# Fitting a nanobody to a polymerase nucleotidyl transferase domain

How do you hold on to a surface where charged and greasy side chains sit side by side? Our target, a polymerase nucleotidyl transferase domain-containing protein, offers a mostly helical site that mixes lysine, arginine and acidic residues with leucines and tyrosines. A binder has to cover the nonpolar parts without stranding the polar groups that it takes out of water.

Here is the target: MTKIEKIKTRLREQVSYLKKQYHIKTLGIFGSYVRGEETPNSDLDILVEFESEYHFGLLTFCRLENYLSDLLGVQVDLVMKDSLKPKIGEQILSEVIYL

And here is the starting nanobody: QVQLQESGGGLVQPGGSLRLSCAASGDISRYNTMGWYRQSPGKQRELVATIFSSGDTDHVYSVKGRFTISRENAKNAWYLQMNSLKPEDTGVYYCHAYSLDLPDSWGQGTQVTVSS

Modelled complex:
């Protein structure tokens, strides 16, 4: 099983819990791991969109990022879907694998 | 990869308690997390609790406040203390070890039956 397959499987086992705990609307992976271009030092890029009614602080965002890093055994770079710039966002959305 | 063996399952009345143990053979320092899963009849295996290498723990909502995962490094073992047991907790409980770089390791399972 490849690293990306293990990551997808691990996240899918947790996605219902994570969505409820952190009020997540959508969760996806993108970037070098999805493109097969990762190195041993590559971060795992995760795209998150929170429920519109939910408000959280920077600490909650950092807690989620750290939780995912520990859960998956790889440094996670968590990115909010709402923060994407138009040009870069198009590339990310074209490759993202939603869970 | 390590071999895992569960023990401590059995028959208990509602409201009772059990303590499950997972003994590991081999080097468990290579794993990021240990988990407990359960499988009820006719259902898919589901996560129950996780303990991280940091010592932090997490429990699913259905068992929060009733179940506690813990670790004893000196014995190469992890535990699930199950209190206030309900009939819906009935199932086969598996311990599990995860690493990104190694195949997952699973125990053989231990039966927990909660019935009056």
């Amino acid at each position: 099983m490849t690293k990306i397959e293990k990551i997808k499987t691990r996240l899918r086992e947790q996605v219902s819990y994570l969505k409820k705990q952190y009020h997540i609307k959508t969760l996806g992976i993108f970037g070098s791991y999805v493109r097969g271009e990762e190195t041993p030092n590559s971060d795992l890029d995760i795209l998150v969109e929170f429920e519109s009614e939910y408000h959280f602080g920077l600490l909650t965002f950092c807690r989620l990022e750290n939780y995912l890093s520990d859960l998956l055994g790889v440094q996670v770079d968590l990115v909010m879907k709402d923060s994407l710039k138009p040009k870069i966002g198009e590339q990310i959305l074209s490759e993202v694998i939603y869970l | 990869q390590v071999q895992l063996q569960e023990s401590g399952g059995g028959l208990v009345q509602p409201g009772g308690s059990l303590r499950l143990s997972c003994a590991a053979s081999g080097d468990i320092s290579r794993y990021n997390t240990m988990g407990w899963y359960r499988q009820s009849p006719g259902k898919q295996r589901e996560l129950v609790a996780t303990i991280f290498s940091s010592g932090d723990t997490d429990h699913v909502y259905s068992v929060k406040g009733r179940f506690t995962i813990s670790r004893e490094n000196a014995k190469n073992a992890w535990y699930l203390q199950m209190n206030s047991l309900k009939p819906e907790d009935t199932g086969v409980y598996y311990c599990h070890a995860y690493s990104l770089d190694l195949p997952d390791s699973w125990g053989q399972g231990t039966q927990v039956t909660v019935s009056s």

Residues are numbered sequentially along each chain, without an antibody numbering scheme. Every structure and every change in binding that we discuss comes from computation, not experiment. Each candidate is built on the best design so far, which we call the parent, and is compared with it.

## 1. F52A + S99F

With F52A + S99F, the binder's predicted hold on the target loosens sharply. In the parent, Phe52 of CDR2 lies against the target's Tyr67, Asp70 and Leu71, while Ser99 of CDR3 hydrogen-bonds through its backbone to the target's Lys6. The candidate has no reliable pose. Shrinking the ring to a methyl group plausibly leaves that patch uncovered, but the added bulk at 99 could also contribute.

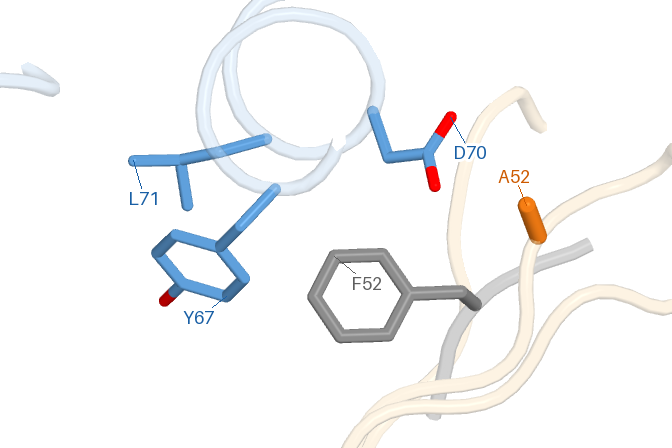
F52A beside the target's Tyr67, Asp70 and Leu71, with the old side chain gray, the new one orange and target residues blue. Throughout, dashed lines are the polar contacts of just the one model drawn; the description keeps to bonds found in a majority of the models.

## 2. Y98D

We would expect Y98D to bind far more weakly than the parent. The binder's Tyr98, in CDR3, rests against the target's Lys6, Arg10 and Leu72 and hydrogen-bonds to that leucine's backbone. With aspartate, no convincing complex emerges. An acid might seem a good partner for lysine and arginine, but their long carbon stems probably make this a place for a broad ring.

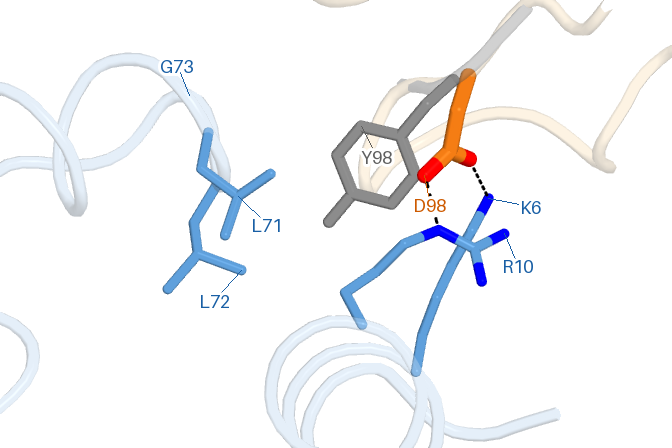
Y98D among the target's Lys6, Arg10, Leu71, Leu72 and Gly73.

## 3. D56S

Relative to the parent, D56S leaves the predicted association essentially unaltered. Neither aspartate nor serine at this CDR2 position keeps a steady contact with the target. A few contacts appear elsewhere, including a hydrogen bond from the binder's Tyr37 to the target's Arg10, but they bring no clear benefit. We keep the parent.

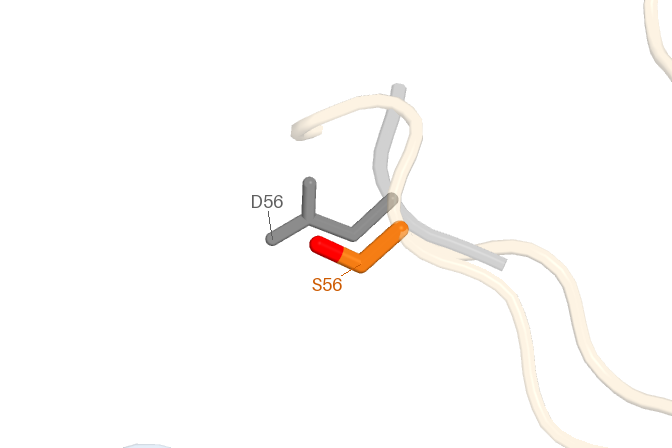
D56S, with no target residue near enough to draw.

## 4. Y31F + D56N

With Y31F + D56N, the modelled grip is about the same. The binder's residues 31, in CDR1, and 56 make no lasting target contact before or after. Elsewhere, its Leu47 and Val60 settle against the target's Tyr17, while its Asp58 loses a hydrogen bond to the target's Tyr67. These shifts seem to balance, and the parent stays.

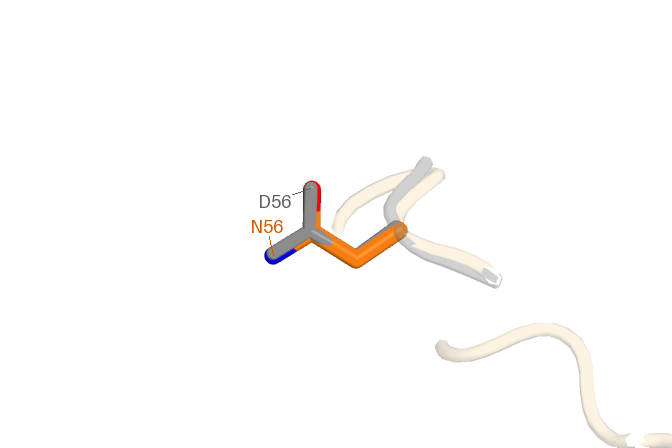
D56N, with no target residue within drawing range.

## 5. Y98R + D101E

Y98R + D101E should, by prediction, bind much more weakly than the parent. The binder's Asp101, in CDR3, forms a salt bridge with the target's Lys3, and glutamate preserves that charge. Arginine at 98, however, replaces the ring with a positive charge where the target already has Lys6 and Arg10. That is the likelier culprit, though the paired substitutions and an uncertain pose leave it unproven.

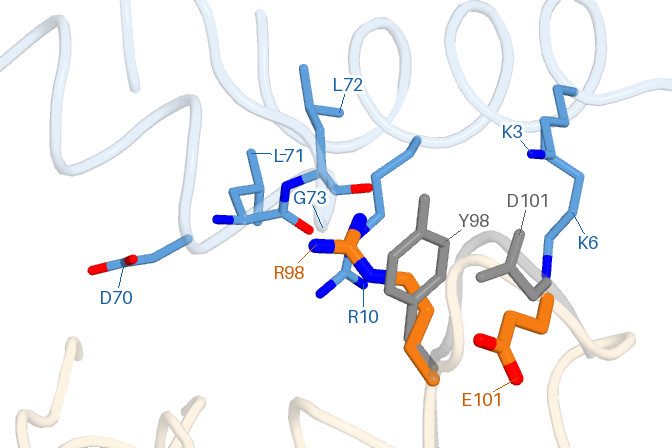
Y98R + D101E laid onto the parent's pose, near the target's Lys3, Lys6, Arg10 and Leu72.

## 6. Y98S + P103V

Y98S + P103V greatly weakens the computed association. The binder's Pro103, in CDR3, only grazes the target's Lys6, so it has little direct contact to lose, although proline may help shape the loop. Serine at 98 keeps a hydroxyl but lacks tyrosine's reach and flat face. No dependable pose results, which is consistent with a need for the ring.

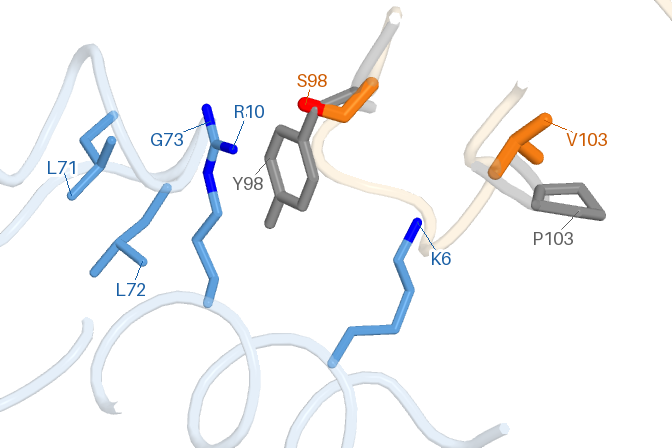
Y98S + P103V overlaid on the parent's pose, by the target's Lys6, Arg10 and Leu72.

## 7. Y98R + L100I

With Y98R + L100I, the predicted hold is far looser. In the parent, CDR3's Leu100 nestles against the target's Lys3 and Ile7, and isoleucine offers similar greasiness in a different shape. The complex cannot be placed with confidence. Both candidates carrying Arg98 fare this way, so suspicion falls there, and we learn little about isoleucine.

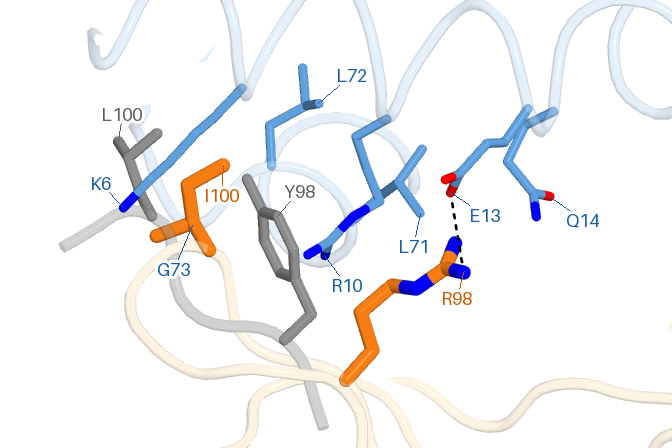
Y98R + L100I, with target residues including Lys6, Arg10 and Leu72.

## 8. D58H

We would expect D58H to bind more tightly than the parent. Asp58, in CDR2, hydrogen-bonds to the target's Tyr17 and Tyr67 and touches Tyr17. Histidine gives up those bonds and lies against the target's Gln14 and Tyr17, while the binder's framework Tyr37 gains packing on the target's Glu13. A flat ring apparently suits this stretch of helix better than a carboxylate, which is costly to pull from water. This becomes the parent.

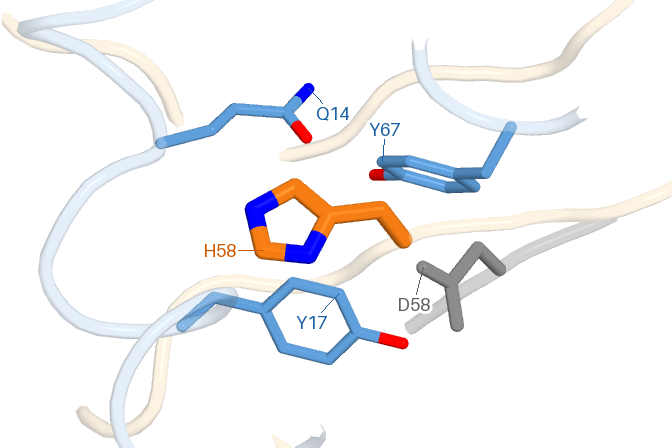
D58H next to the target's Gln14, Tyr17 and Tyr67.

## 9. F52Y + H58Y

F52Y + H58Y strengthens the predicted association further. The binder's Tyr52 keeps phenylalanine's packing and adds hydrogen bonds to the target's Gln14 and Tyr67. Tyr58 covers the target's Gln14 and Tyr17, as histidine does, with a larger ring. Nearby, the binder's Ser54 gains a hydrogen bond to the target's Asp70, though its Asp56 now sits close to that same negative charge. We cannot divide the credit between the tyrosines, and both go forward.

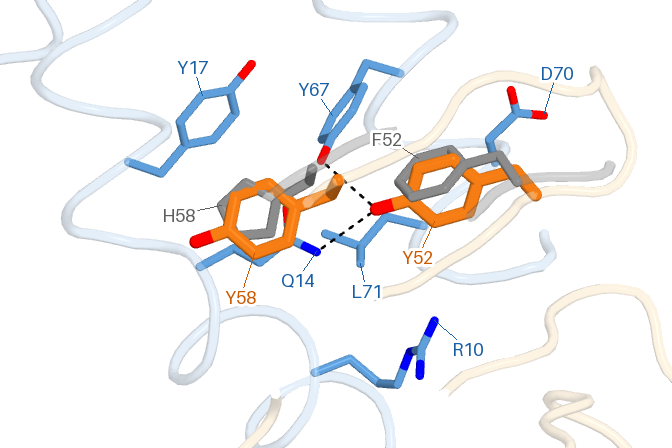
F52Y + H58Y with the target's Gln14, Tyr17, Tyr67, Asp70 and Leu71.

## 10. S53T + L102I

With S53T + L102I, the computed hold hardly changes. CDR2's Ser53 just brushes the target's Asp70, and threonine makes no steady contact. CDR3's residue 102 hydrogen-bonds to the target's Lys6 through its backbone, which isoleucine does as well as leucine. The binder's Asn32 picks up a contact with the target's Gly73, without evident gain, so the parent stands.

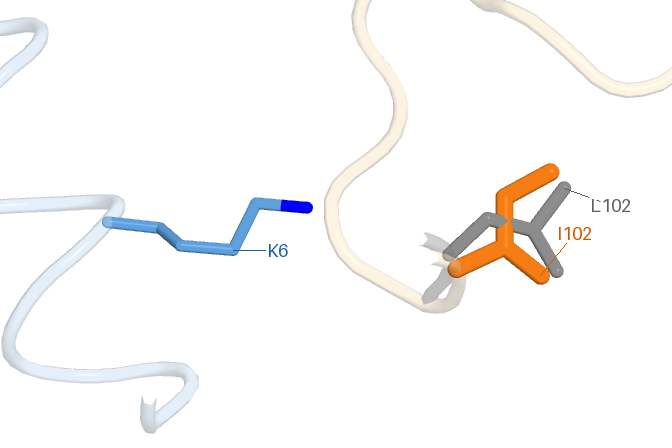
L102I near the target's Lys6.

## 11. D56S + Y98W

D56S + Y98W is expected to bind about as tightly as the parent. On the binder, Ser56 replaces a like-charge encounter with the target's Asp70 by a hydrogen bond. Trp98 still packs against the target's Lys6, Arg10 and Leu72, but lacks tyrosine's bond to the Leu72 backbone. A gain may be offsetting a loss. We keep the parent, noting that another aromatic ring can fill this spot.

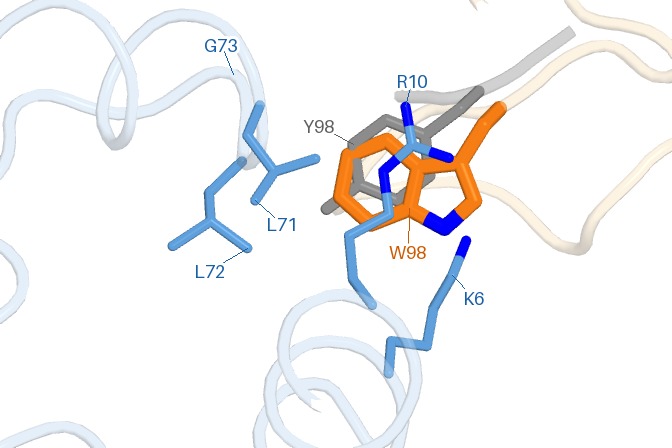
Y98W against the target's Lys6, Arg10 and Leu72.

## 12. Y52R + Y98N

Relative to the parent, Y52R + Y98N severely weakens the modelled association, and no trustworthy pose remains. The binder loses the ring that covers the target's Tyr67 and Leu71, along with the ring that covers its Lys6, Arg10 and Leu72. Arginine could in principle pair with the target's Asp70, but these polar replacements probably cannot make up for the lost packing. Either could be responsible.

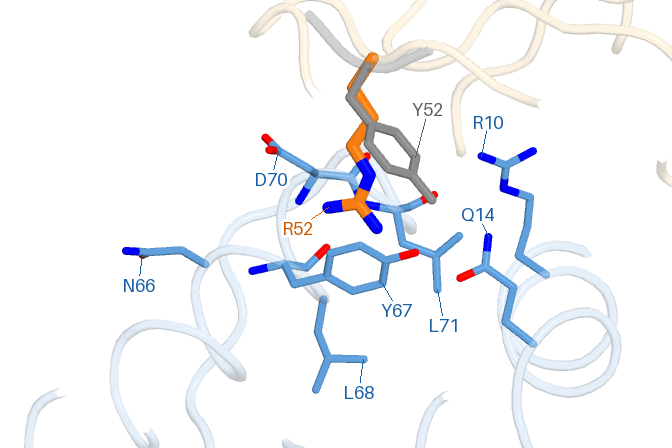
Y52R placed on the parent's pose, near the target's Arg10, Gln14, Tyr67, Asp70 and Leu71.

## 13. T33S + D101F

With T33S + D101F, the predicted hold tightens. CDR1's Thr33 starts out hydrogen-bonded to the target's Arg10, but in the current parent it only skims Arg10 and Asp70. Serine restores that bond. The binder's Phe101 trades the salt bridge with the target's Lys3 for packing against it, and its Asn32 meets the target's Gly73. An exposed salt bridge is often worth little, so the trade may pay, though neither substitution is tested alone. Both enter the new parent.

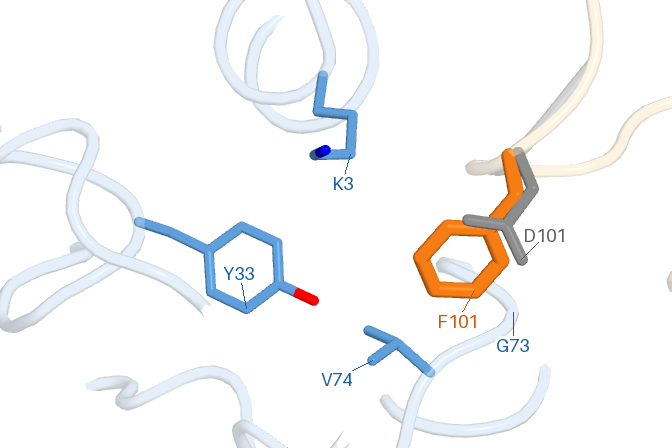
D101F beside the target's Lys3, Tyr33, Gly73 and Val74.

## 14. Y58N

We would expect Y58N to bind far more weakly than the parent. Asparagine still touches the target's Tyr17 and swaps packing on Gln14 for a hydrogen bond. Meanwhile, the binder's Tyr52 loses its own bond to Gln14, and its framework Leu47 comes away from the target's Glu13. This lone substitution suggests that the ring at 58 both covers the helix and steadies neighboring contacts.

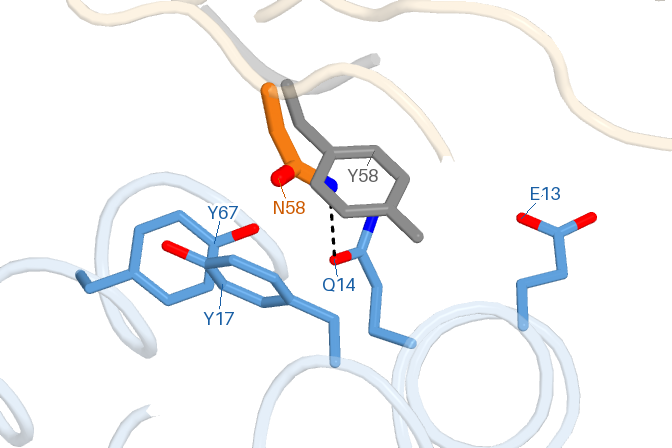
Y58N with the target's Glu13, Gln14, Tyr17 and Tyr67.

## 15. L102F

L102F makes no real difference to the predicted association. The binder's backbone bond to the target's Lys6 survives, as we might expect of a contact that needs no particular side chain. The binder's Leu100 and Phe101 gain packing on the target's Lys6 and Val74, respectively, but the parent is not displaced.

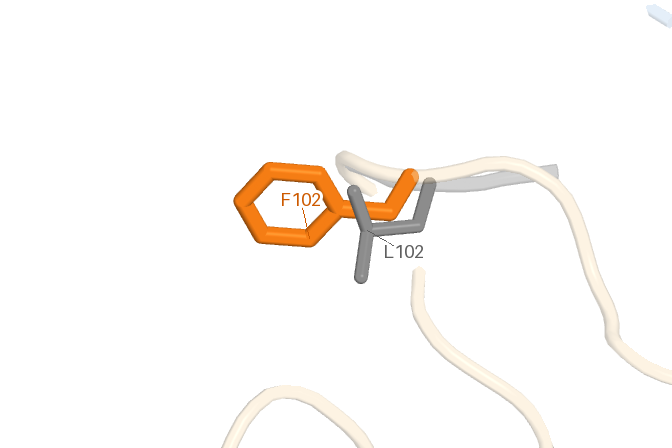
L102F, with no target residue close enough to show.

## 16. N32L + S54R

With N32L + S54R, the modelled grip loosens. Leucine at CDR1 position 32 touches the target's Gly73, just as asparagine does. In CDR2, Arg54 turns serine's hydrogen bond with the target's Asp70 into a salt bridge. The contacts do not explain the decline, and they remind us that a new charge pair is no guarantee of improvement.

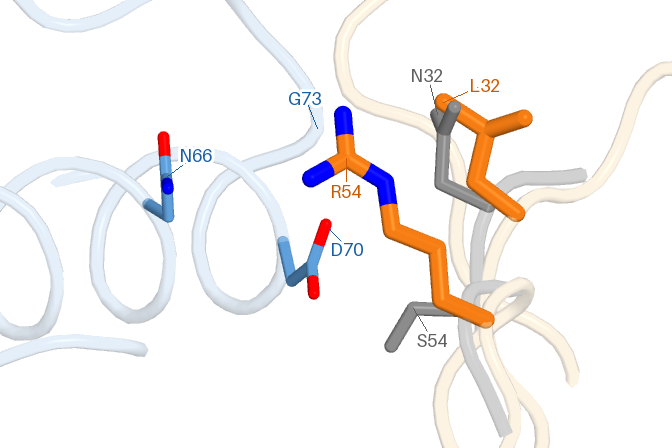
N32L + S54R near the target's Asn66, Asp70 and Gly73.

## 17. S99Y + F101V

S99Y + F101V is predicted to bind more weakly than the parent. The binder's Tyr99 keeps the backbone bond to the target's Lys6, but Val101 scarcely reaches the Lys3 that phenylalanine covers. The binder's Leu47 and Leu100 also lose contact with the target's Glu13 and Tyr33, respectively. Valine may simply be too short, although tyrosine could be disturbing the loop.

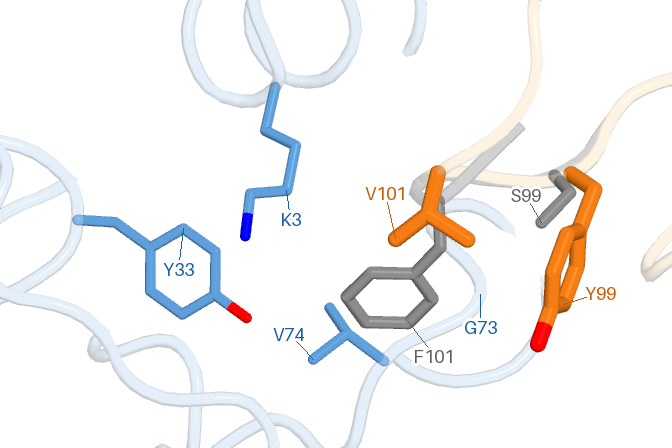
S99Y + F101V by the target's Lys3, Tyr33, Gly73 and Val74.

## 18. Y52L + Y58T

Y52L + Y58T weakens the computed association by a wide margin. The binder's Leu52 still packs on the target's Tyr67, Asp70 and Leu71, but cannot supply tyrosine's hydrogen bonds. Thr58 touches the target's Tyr17 and Tyr67 while leaving Gln14. Even CDR3 is affected, as Tyr98 loses its packing on the target's Lys6 and Leu100 its contact with the target's Tyr33. Removing both rings seems to unsettle the wider interface.

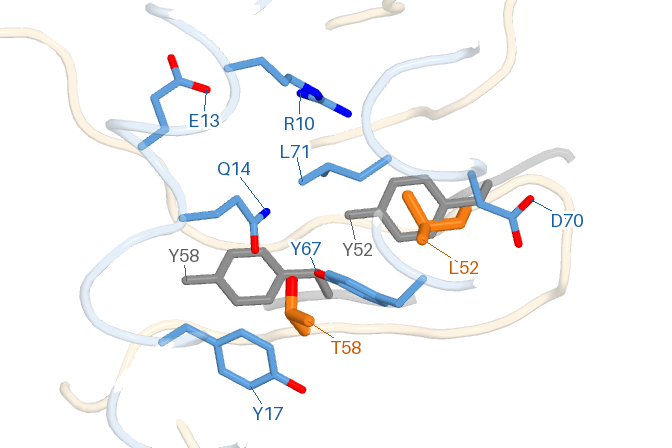
Y52L + Y58T among the target's Gln14, Tyr17, Tyr67, Asp70 and Leu71.

## What this target wants

The best design is candidate 13, which carries T33S + F52Y + D58Y + D101F. It has a confidently modelled interface and is predicted to bind far better than the starting nanobody.

Here is its sequence: QVQLQESGGGLVQPGGSLRLSCAASGDISRYNSMGWYRQSPGKQRELVATIYSSGDTYHVYSVKGRFTISRENAKNAWYLQMNSLKPEDTGVYYCHAYSLFLPDSWGQGTQVTVSS

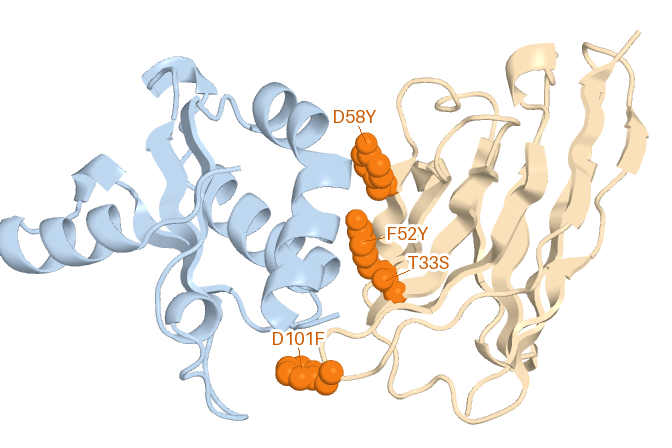
The final complex, with the target pale blue, the binder pale orange and side chains that differ from the start as orange spheres.

The predictions favor a binder that lays aromatic rings across this mixed surface. Position 98 wants a large ring against the target's Lys6, Arg10 and Leu72: tyrosine serves, and tryptophan is tolerated alongside D56S. At 58, tyrosine or histidine covers the target's Gln14 and Tyr17. At 52, the favored tyrosine combines packing on the target's Tyr67, Asp70 and Leu71 with hydrogen bonds to Gln14 and Tyr67.

Around these, the predictions favor Phe101 against the target's Lys3 together with Ser33 bonded to its Arg10. The best design also retains Ser54 by the target's Asp70, Leu100 on its Ile7, and Asp104 in a salt bridge with its Lys6. Binder positions 56 and 102 accept the alternatives tried.

What the predictions discourage is replacing the rings at 52, 58 and 98 with small or charged side chains, even when the target appears to offer them a hydrogen bond or an opposite charge.